The target was small ribosomal subunit protein eS6: MAFKIVISEPKSKKAWQIEKDAPSLIGKKIGEKIDGSLIGLSGFTLQITGGSDKEGFPMRYDLDGVARKKALLTKGVGFRGTKKIRKVKYKVKGMRKRKYIRGNTVSDSIIQVNLKVVEGEGDIPVILGIPPKEKKEEPKPEEKPKEEQKPKEEPKKEGE

The starting binder was a nanobody: QVQLQESGGGLVQAGGSLRLSCAASGSTSSANFEGWYRQAPGKEREFVAAIFSNGNTHYRDSVKGRFTISRDNAKNTVYLQMNSLKPEDTAVYYCAAEVRRRDYSKMYWGQGTQVTVSS

Structure prediction before any mutation:
Amino acid sequence: MAFKIVISEPKSKKAWQIEKDAPSLIGKKIGEKIDGSLIGLSGFTLQITGGSDKEGFPMRYDLDGVARKKALLTKGVGFRGTKKIRKVKYKVKGMRKRKYIRGNTVSDSIIQVNLKVVEGEGDIPVILGIPPKEKKEEPKPEEKPKEEQKPKEEPKKEGE
Amino acid sequence: QVQLQESGGGLVQAGGSLRLSCAASGSTSSANFEGWYRQAPGKEREFVAAIFSNGNTHYRDSVKGRFTISRDNAKNTVYLQMNSLKPEDTAVYYCAAEVRRRDYSKMYWGQGTQVTVSS
Repeated sequence: MAFKIVISEPKSKKAWQIEKDAPSLIGKKIGEKIDGSLIGLSGFTLQITGGSDKEGFPMRYDLDGVARKKALLTKGVGFRGTKKIRKVKYKVKGMRKRKYIRGNTVSDSIIQVNLKVVEGEGDIPVILGIPPKEKKEEPKPEEKPKEEQKPKEEPKKEGE
Repeated sequence: QVQLQESGGGLVQAGGSLRLSCAASGSTSSANFEGWYRQAPGKEREFVAAIFSNGNTHYRDSVKGRFTISRDNAKNTVYLQMNSLKPEDTAVYYCAAEVRRRDYSKMYWGQGTQVTVSS
């Protein structure tokens, strides 16, 4: 059961994505905390913050269950909400829509799970082996590459 | 509090079979997920097979149809029957159990048993 796992680190405001077989996530709900060792982050505690199903519909924390439902949405993920009230009590009109959403529980219909770091120290991309993509606007010397070398470049570590 | 001990690893020729066992001790009554992971040298630990408390099983795609996970509750032991072994299955195999509390799940890991599949 492979998931795209997005790991957010709030203190650094960075996020990374990996793909892992992680069936222990099945049956867990948004808000639950998990042991990071199941995805290679031993010593970390992570919290499920959301996810998406295979058709791209988001999980919503306030809908219990695993099912996808066509629901009349009020304020929440993916929609500005109004309550379902037939009497117009000076609410913003017309902004309820029936949309497909996914419940708050991870199932085999989910393709992406969003996690945030709650506790733990370490360089997450190094621990998970995520290649640096930016190489980093680190300046290579000079330049700036005026001499064409630039991007080329370099190096190393970068990479491969 | 949970302790896990694997056994049954060894050297086997391609096409052969092994049966791994994982005996659990300690507070085992509330594990909701029990399973097997493996790690080859230089690679990340990867999921292999799992059995949940409701009896549902999950397998890594590359082992589906060849490996079977099962549980003997009386012995508090989980088994991995590995058939049609390939050299790519060579790894240290780790037993894992997850104990879920209301808002946190803890994973417990065994020490690992080596499985080597020769061509």

The site combined target strands, notably the stretch from Glu32 to Asp35, with helical residues including Pro23, Ser24, Ser37 and Leu38. The nanobody's third binding loop, CDR3, paired backbone to backbone with target Lys33 and Asp35, while its Glu98, Arg100 and Lys106 formed salt bridges with target Lys28, Glu32 and Asp35, respectively. Binder Phe33, Phe47, Phe52 and His58 gathered around target Pro23.

All structures and binding effects described here were predicted by computation, and none was measured. Residues are numbered sequentially along each chain, without an antibody numbering scheme. Each mutant was built from and compared with the best design so far, called the parent.

## Mutant 1

Phe52Leu + Tyr104Gly was predicted to leave the stability of the complex about unchanged, so the parent stayed. In CDR2, Phe52 had rested against target Pro23, which leucine only grazed. In CDR3, Tyr104 had covered target Lys33, Ile34, Asp35 and Thr45, whereas glycine hardly reached Lys33. Neighboring binder Asp103 also lost its backbone hydrogen bond to Lys33. Shedding these contacts at no apparent cost suggested that neither ring was essential.

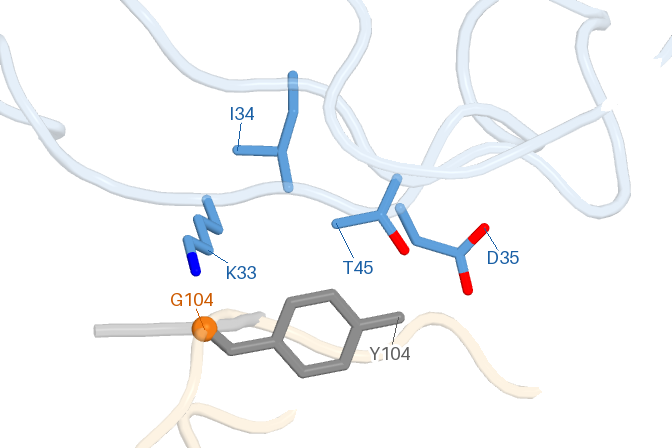
Tyr104Gly beside target Lys33, Ile34, Asp35 and Thr45, with the old side chain in gray, the new residue in orange and target residues in blue. The close-ups each come from a single predicted structure, whose polar contacts are dashed; the discussion ignores those that don't recur across predictions.

## Mutant 2

Arg100Tyr + Tyr104His was predicted to destabilize the complex and was dropped. Tyr100 traded arginine's salt bridge with target Glu32 for hydrogen bonds to Glu32 and Lys28. His104 touched only target Lys33, and binder Asp103 again lost its backbone bond. Since mutant 1 had tolerated similar losses around position 104, the missing salt bridge was the likelier cause.

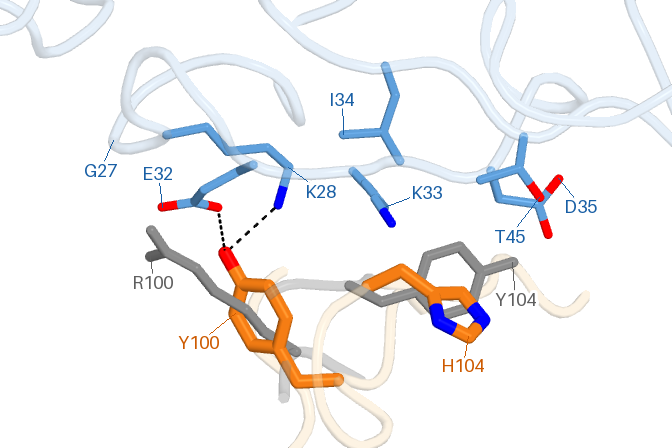
Arg100Tyr + Tyr104His near target Lys28, Glu32, Lys33 and Asp35.

## Mutant 3

Phe52Trp + Arg100Trp strongly destabilized the predicted complex, and the parent was kept. No reliable binding arrangement emerged, so the new contacts were unknown. Bulky indole rings may have fitted poorly where phenylalanine had met target Pro23 and arginine had paired with target Glu32.

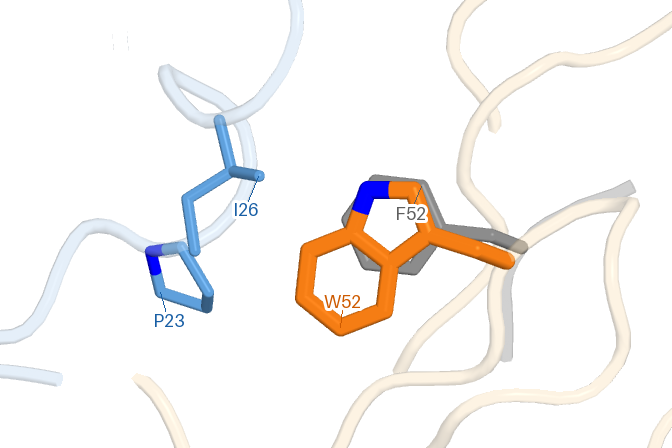
Phe52Trp with target Pro23 and Ile26.

## Mutant 4

With Phe52Tyr + Arg100Glu, the prediction was a large destabilization, and neither swap was retained. The nanobody could not be placed with confidence. Tyrosine added only a hydroxyl to the ring beside target Pro23, but glutamate reversed the charge facing target Glu32, plausibly turning attraction into repulsion.

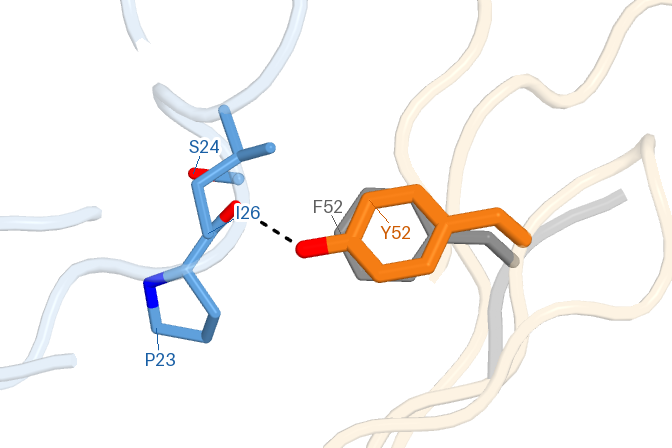
Phe52Tyr alongside target Pro23, Ser24 and Ile26.

## Mutant 5

The CDR3 swaps Glu98Trp + Arg100Ile + Asp103Arg were predicted to destabilize the complex severely and were discarded. The binding geometry was uncertain, but tryptophan and isoleucine could not have kept the salt bridges to target Lys28 and Glu32. Asp103 had bonded to target Lys33 through its backbone, making that swap harder to interpret.

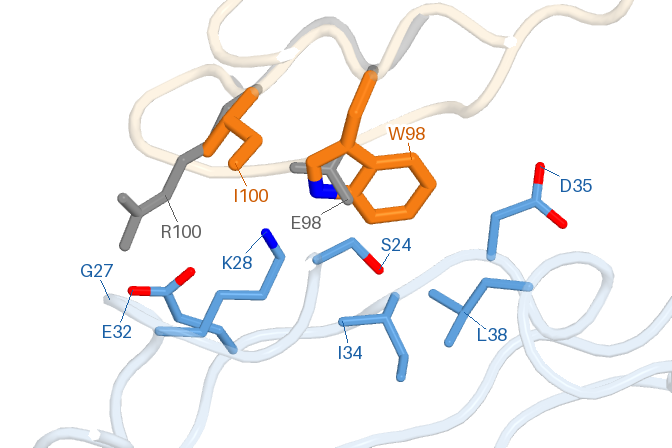
Glu98Trp + Arg100Ile laid onto the parent's pose, near target Lys28, Glu32 and Leu38.

## Mutant 6

Glu98Arg + Arg100Leu left the modelled complex far less stable, so the parent remained. There was no dependable structure to inspect. Arginine at 98 might have repelled target Lys28, the former partner of Glu98, while leucine at 100 offered no charge to target Glu32.

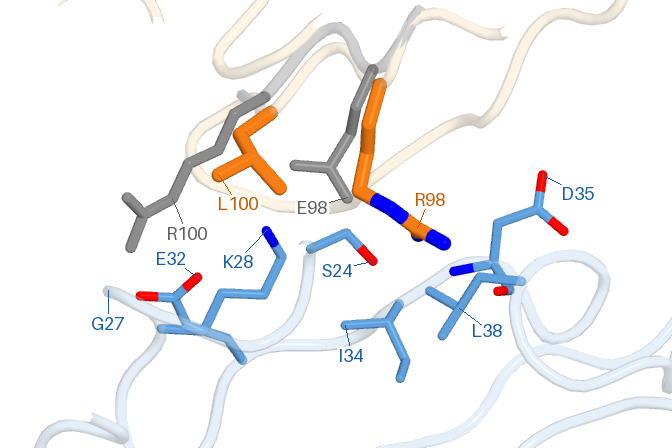
Glu98Arg + Arg100Leu superimposed on the parent's pose, with target Lys28, Glu32 and Leu38.

## Mutant 7

Phe52Trp + Glu98Asp + Lys106Ser was predicted to destabilize the complex greatly and was set aside. Even with binder Arg100 intact, the nanobody found no convincing placement. Tryptophan may have crowded target Pro23, the shorter aspartate may have fallen short of target Lys28, and serine lacked the charge to pair with target Asp35. These effects could not be separated.

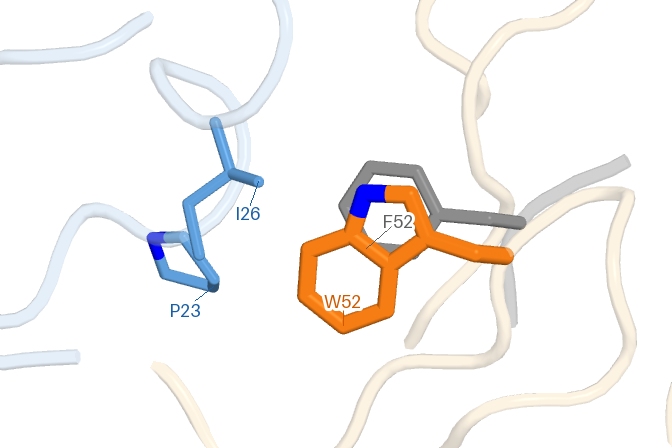
Phe52Trp next to target Pro23 and Ile26.

## Mutant 8

His58Tyr + Tyr104Phe was predicted to stabilize the complex and became the parent. In CDR2, Tyr58 kept histidine's contacts with target Pro23 and Ile26 and also reached Met1. Phe104 retained only target Lys33 from tyrosine's broader footprint. The larger ring at 58, spread over a nonpolar patch, seemed the likelier contributor, although neither swap was tested alone.

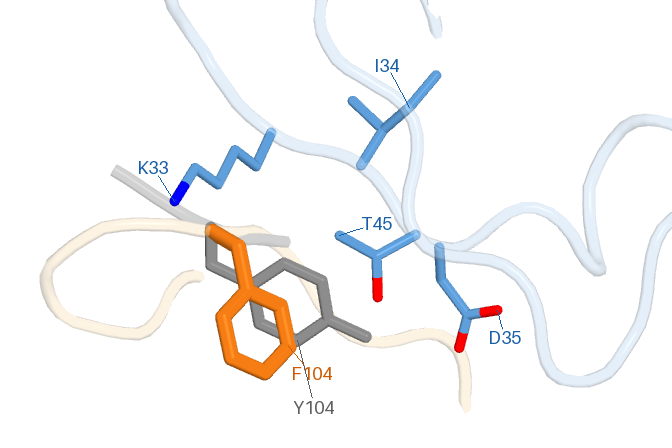
Tyr104Phe with target Lys33, Ile34, Asp35 and Thr45.

## Mutant 9

Tyr58Trp + Arg100His + Asp103Gln sharply destabilized the computed complex and was not carried forward. Trp58 still lay against target Met1 and Pro23 but exchanged Ile26 for target Asp108. His100 only brushed target Glu32, losing the salt bridge. Gln103 made a backbone hydrogen bond to target Lys33, which the parent's Asp103 scarcely touched, but this apparently could not offset the other changes.

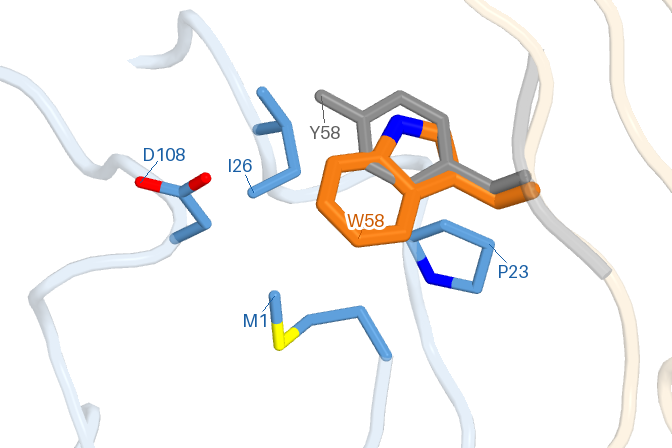
Tyr58Trp among target Met1, Pro23, Ile26 and Asp108.

## Mutant 10

Asn54Ser + Arg100Leu + Ser105Ala was predicted to destabilize the complex, leaving the parent in place. Position 54 in CDR2 had no lasting target contact before or after, and Ala105 preserved serine's backbone bonds to target Lys33 and Asp35. The visible loss was at 100, where leucine no longer engaged target Glu32, again pointing to the salt bridge.

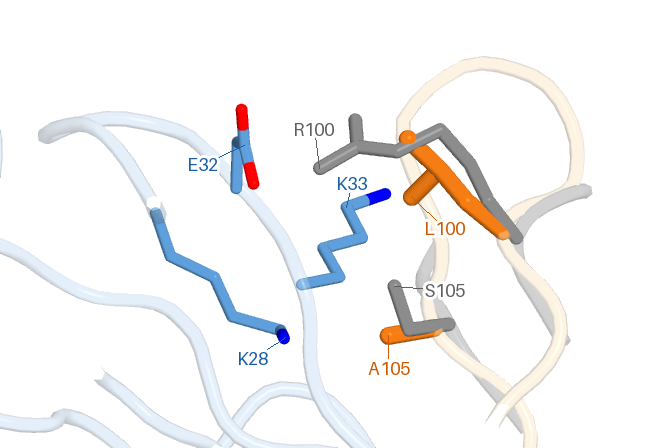
Arg100Leu + Ser105Ala near target Lys28, Glu32 and Lys33.

## Mutant 11

Destabilization was the prediction for Phe52Thr + Tyr59Glu + Arg100Ser, which was dropped. The short Thr52 and Ser100 lost touch with target Pro23 and Glu32, respectively, while position 59 in CDR2 made no persistent contact in either form. The lost charge pair was a plausible cause, though the CDR2 swaps may have contributed.

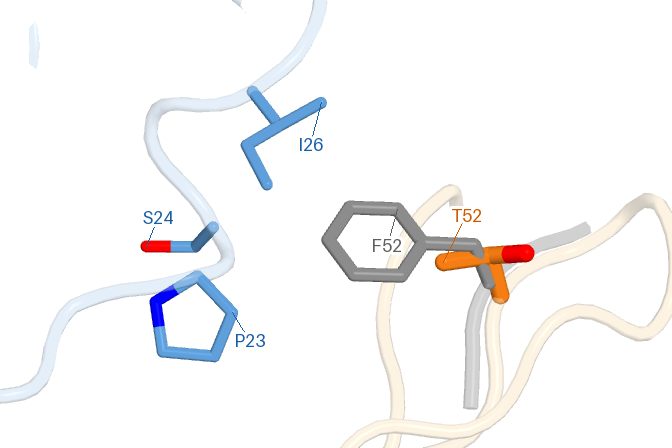
Phe52Thr beside target Pro23, Ser24 and Ile26.

## Mutant 12

Tyr58Asp + Arg100Trp was predicted to destabilize the complex by a wide margin, and the parent stood. The model gave no trustworthy arrangement. A small, charged aspartate was probably a poor substitute for the ring covering target Met1, Pro23 and Ile26, and tryptophan could not replace arginine's charge opposite target Glu32.

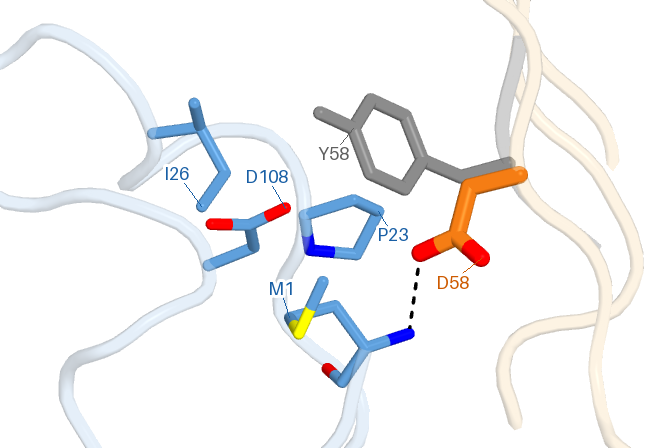
Tyr58Asp with target Met1, Pro23, Ile26 and Asp108.

## Mutant 13

Phe104Tyr + Ser105Asn + Met107Asn stabilized the predicted complex, and all three swaps entered the new parent. Asn105 kept serine's backbone bonds to target Lys33 and Asp35. Its longer amide side chain added hydrogen bonds to target Glu32 and the Lys33 backbone, and nestled against Lys28 and Ile34.

Like methionine, Asn107 lay against target Asp35 and Leu38, and it hydrogen-bonded to the Asp35 backbone and to Ser37. Binder framework residues Tyr37 and Trp109 also gained contact with Leu38. The restored Tyr104 only skimmed target Lys33, where phenylalanine had packed, so the asparagines probably supplied the gain, in unknown shares.

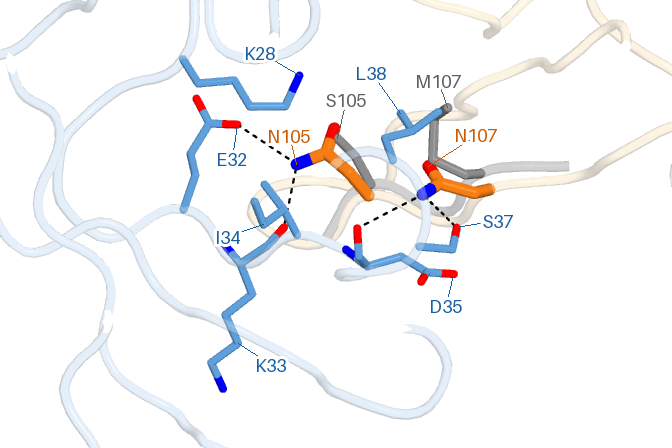
Ser105Asn + Met107Asn along target Lys28, Glu32 to Asp35, Ser37 and Leu38.

## Mutant 14

Phe52His + Tyr104Ser made no appreciable difference to predicted stability and was not adopted. Phe52 had by now only fleeting contact with target Pro23, Ser24 and Ile26, whereas histidine hydrogen-bonded to the Ile26 backbone. Ser104, like tyrosine, hardly met target Lys33, and binder Asn105 lost its backbone bond to target Asp35. The gain and loss may have cancelled.

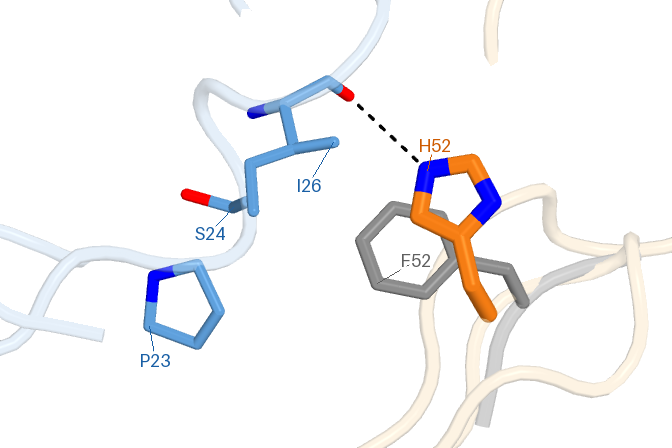
Phe52His near target Pro23, Ser24 and Ile26.

## Mutant 15

Ala31Ile + Asn107Ala was predicted to stabilize the complex, and both swaps were kept. Position 31 in CDR1 had no sustained target contact with either side chain. Ala107 gave up asparagine's bond to target Ser37 but still sat against Asp35 and Leu38, bonding to Asp35 through its own backbone. These contacts did not explain the improvement.

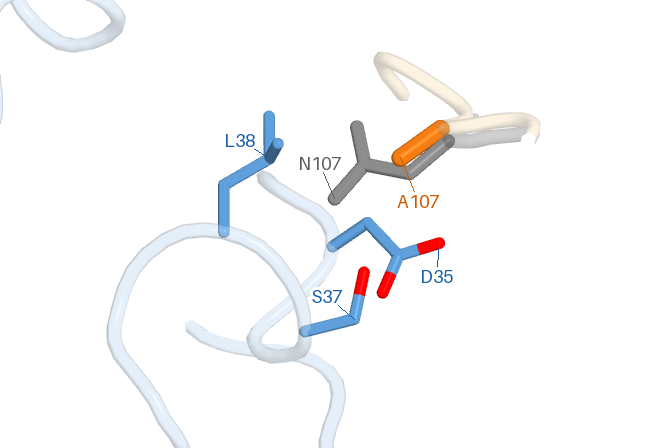
Asn107Ala beside target Asp35, Ser37 and Leu38.

## What eS6 wants from a binder

Mutant 15 was the best design overall, with a complex predicted to be far more stable than the starting one. It carried Ala31Ile + His58Tyr + Ser105Asn + Met107Ala.

Its sequence was: QVQLQESGGGLVQAGGSLRLSCAASGSTSSINFEGWYRQAPGKEREFVAAIFSNGNTYYRDSVKGRFTISRDNAKNTVYLQMNSLKPEDTAVYYCAAEVRRRDYNKAYWGQGTQVTVSS

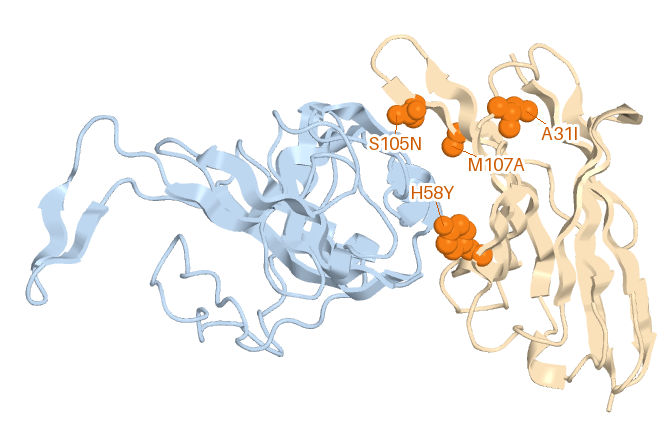
The whole final complex, with the target in pale blue, the binder in pale orange and side chains that differ from the start as orange spheres.

The predictions favored a CDR3 that paired with the target's strand and matched its charges: Glu98 opposite target Lys28, Arg100 opposite Glu32 and Lys106 opposite Asp35. Every mutant that replaced Glu98 or Arg100 fared worse, though each also carried other swaps. Asparagine at binder position 105 added side-chain hydrogen bonds to the backbone pairing, and a small alanine sufficed at 107.

Around that loop, the favored design relied largely on aromatic rings. Binder Tyr58 covered target Met1, Pro23 and Ile26, with binder Phe33 and Phe47 also against Pro23, while binder Tyr37 and Trp109 met target Leu38. Of these, only position 58 was varied. The salt bridge from binder Glu44 to target Lys20 also went untested.

Binder position 104 appeared forgiving, and 52 tolerated leucine or histidine. The predictions argued against removing or reversing the charges at 98, 100 and 106 and, more tentatively because those mutants also altered a salt-bridging residue, against tryptophan at 52 or 58 and aspartate at 58.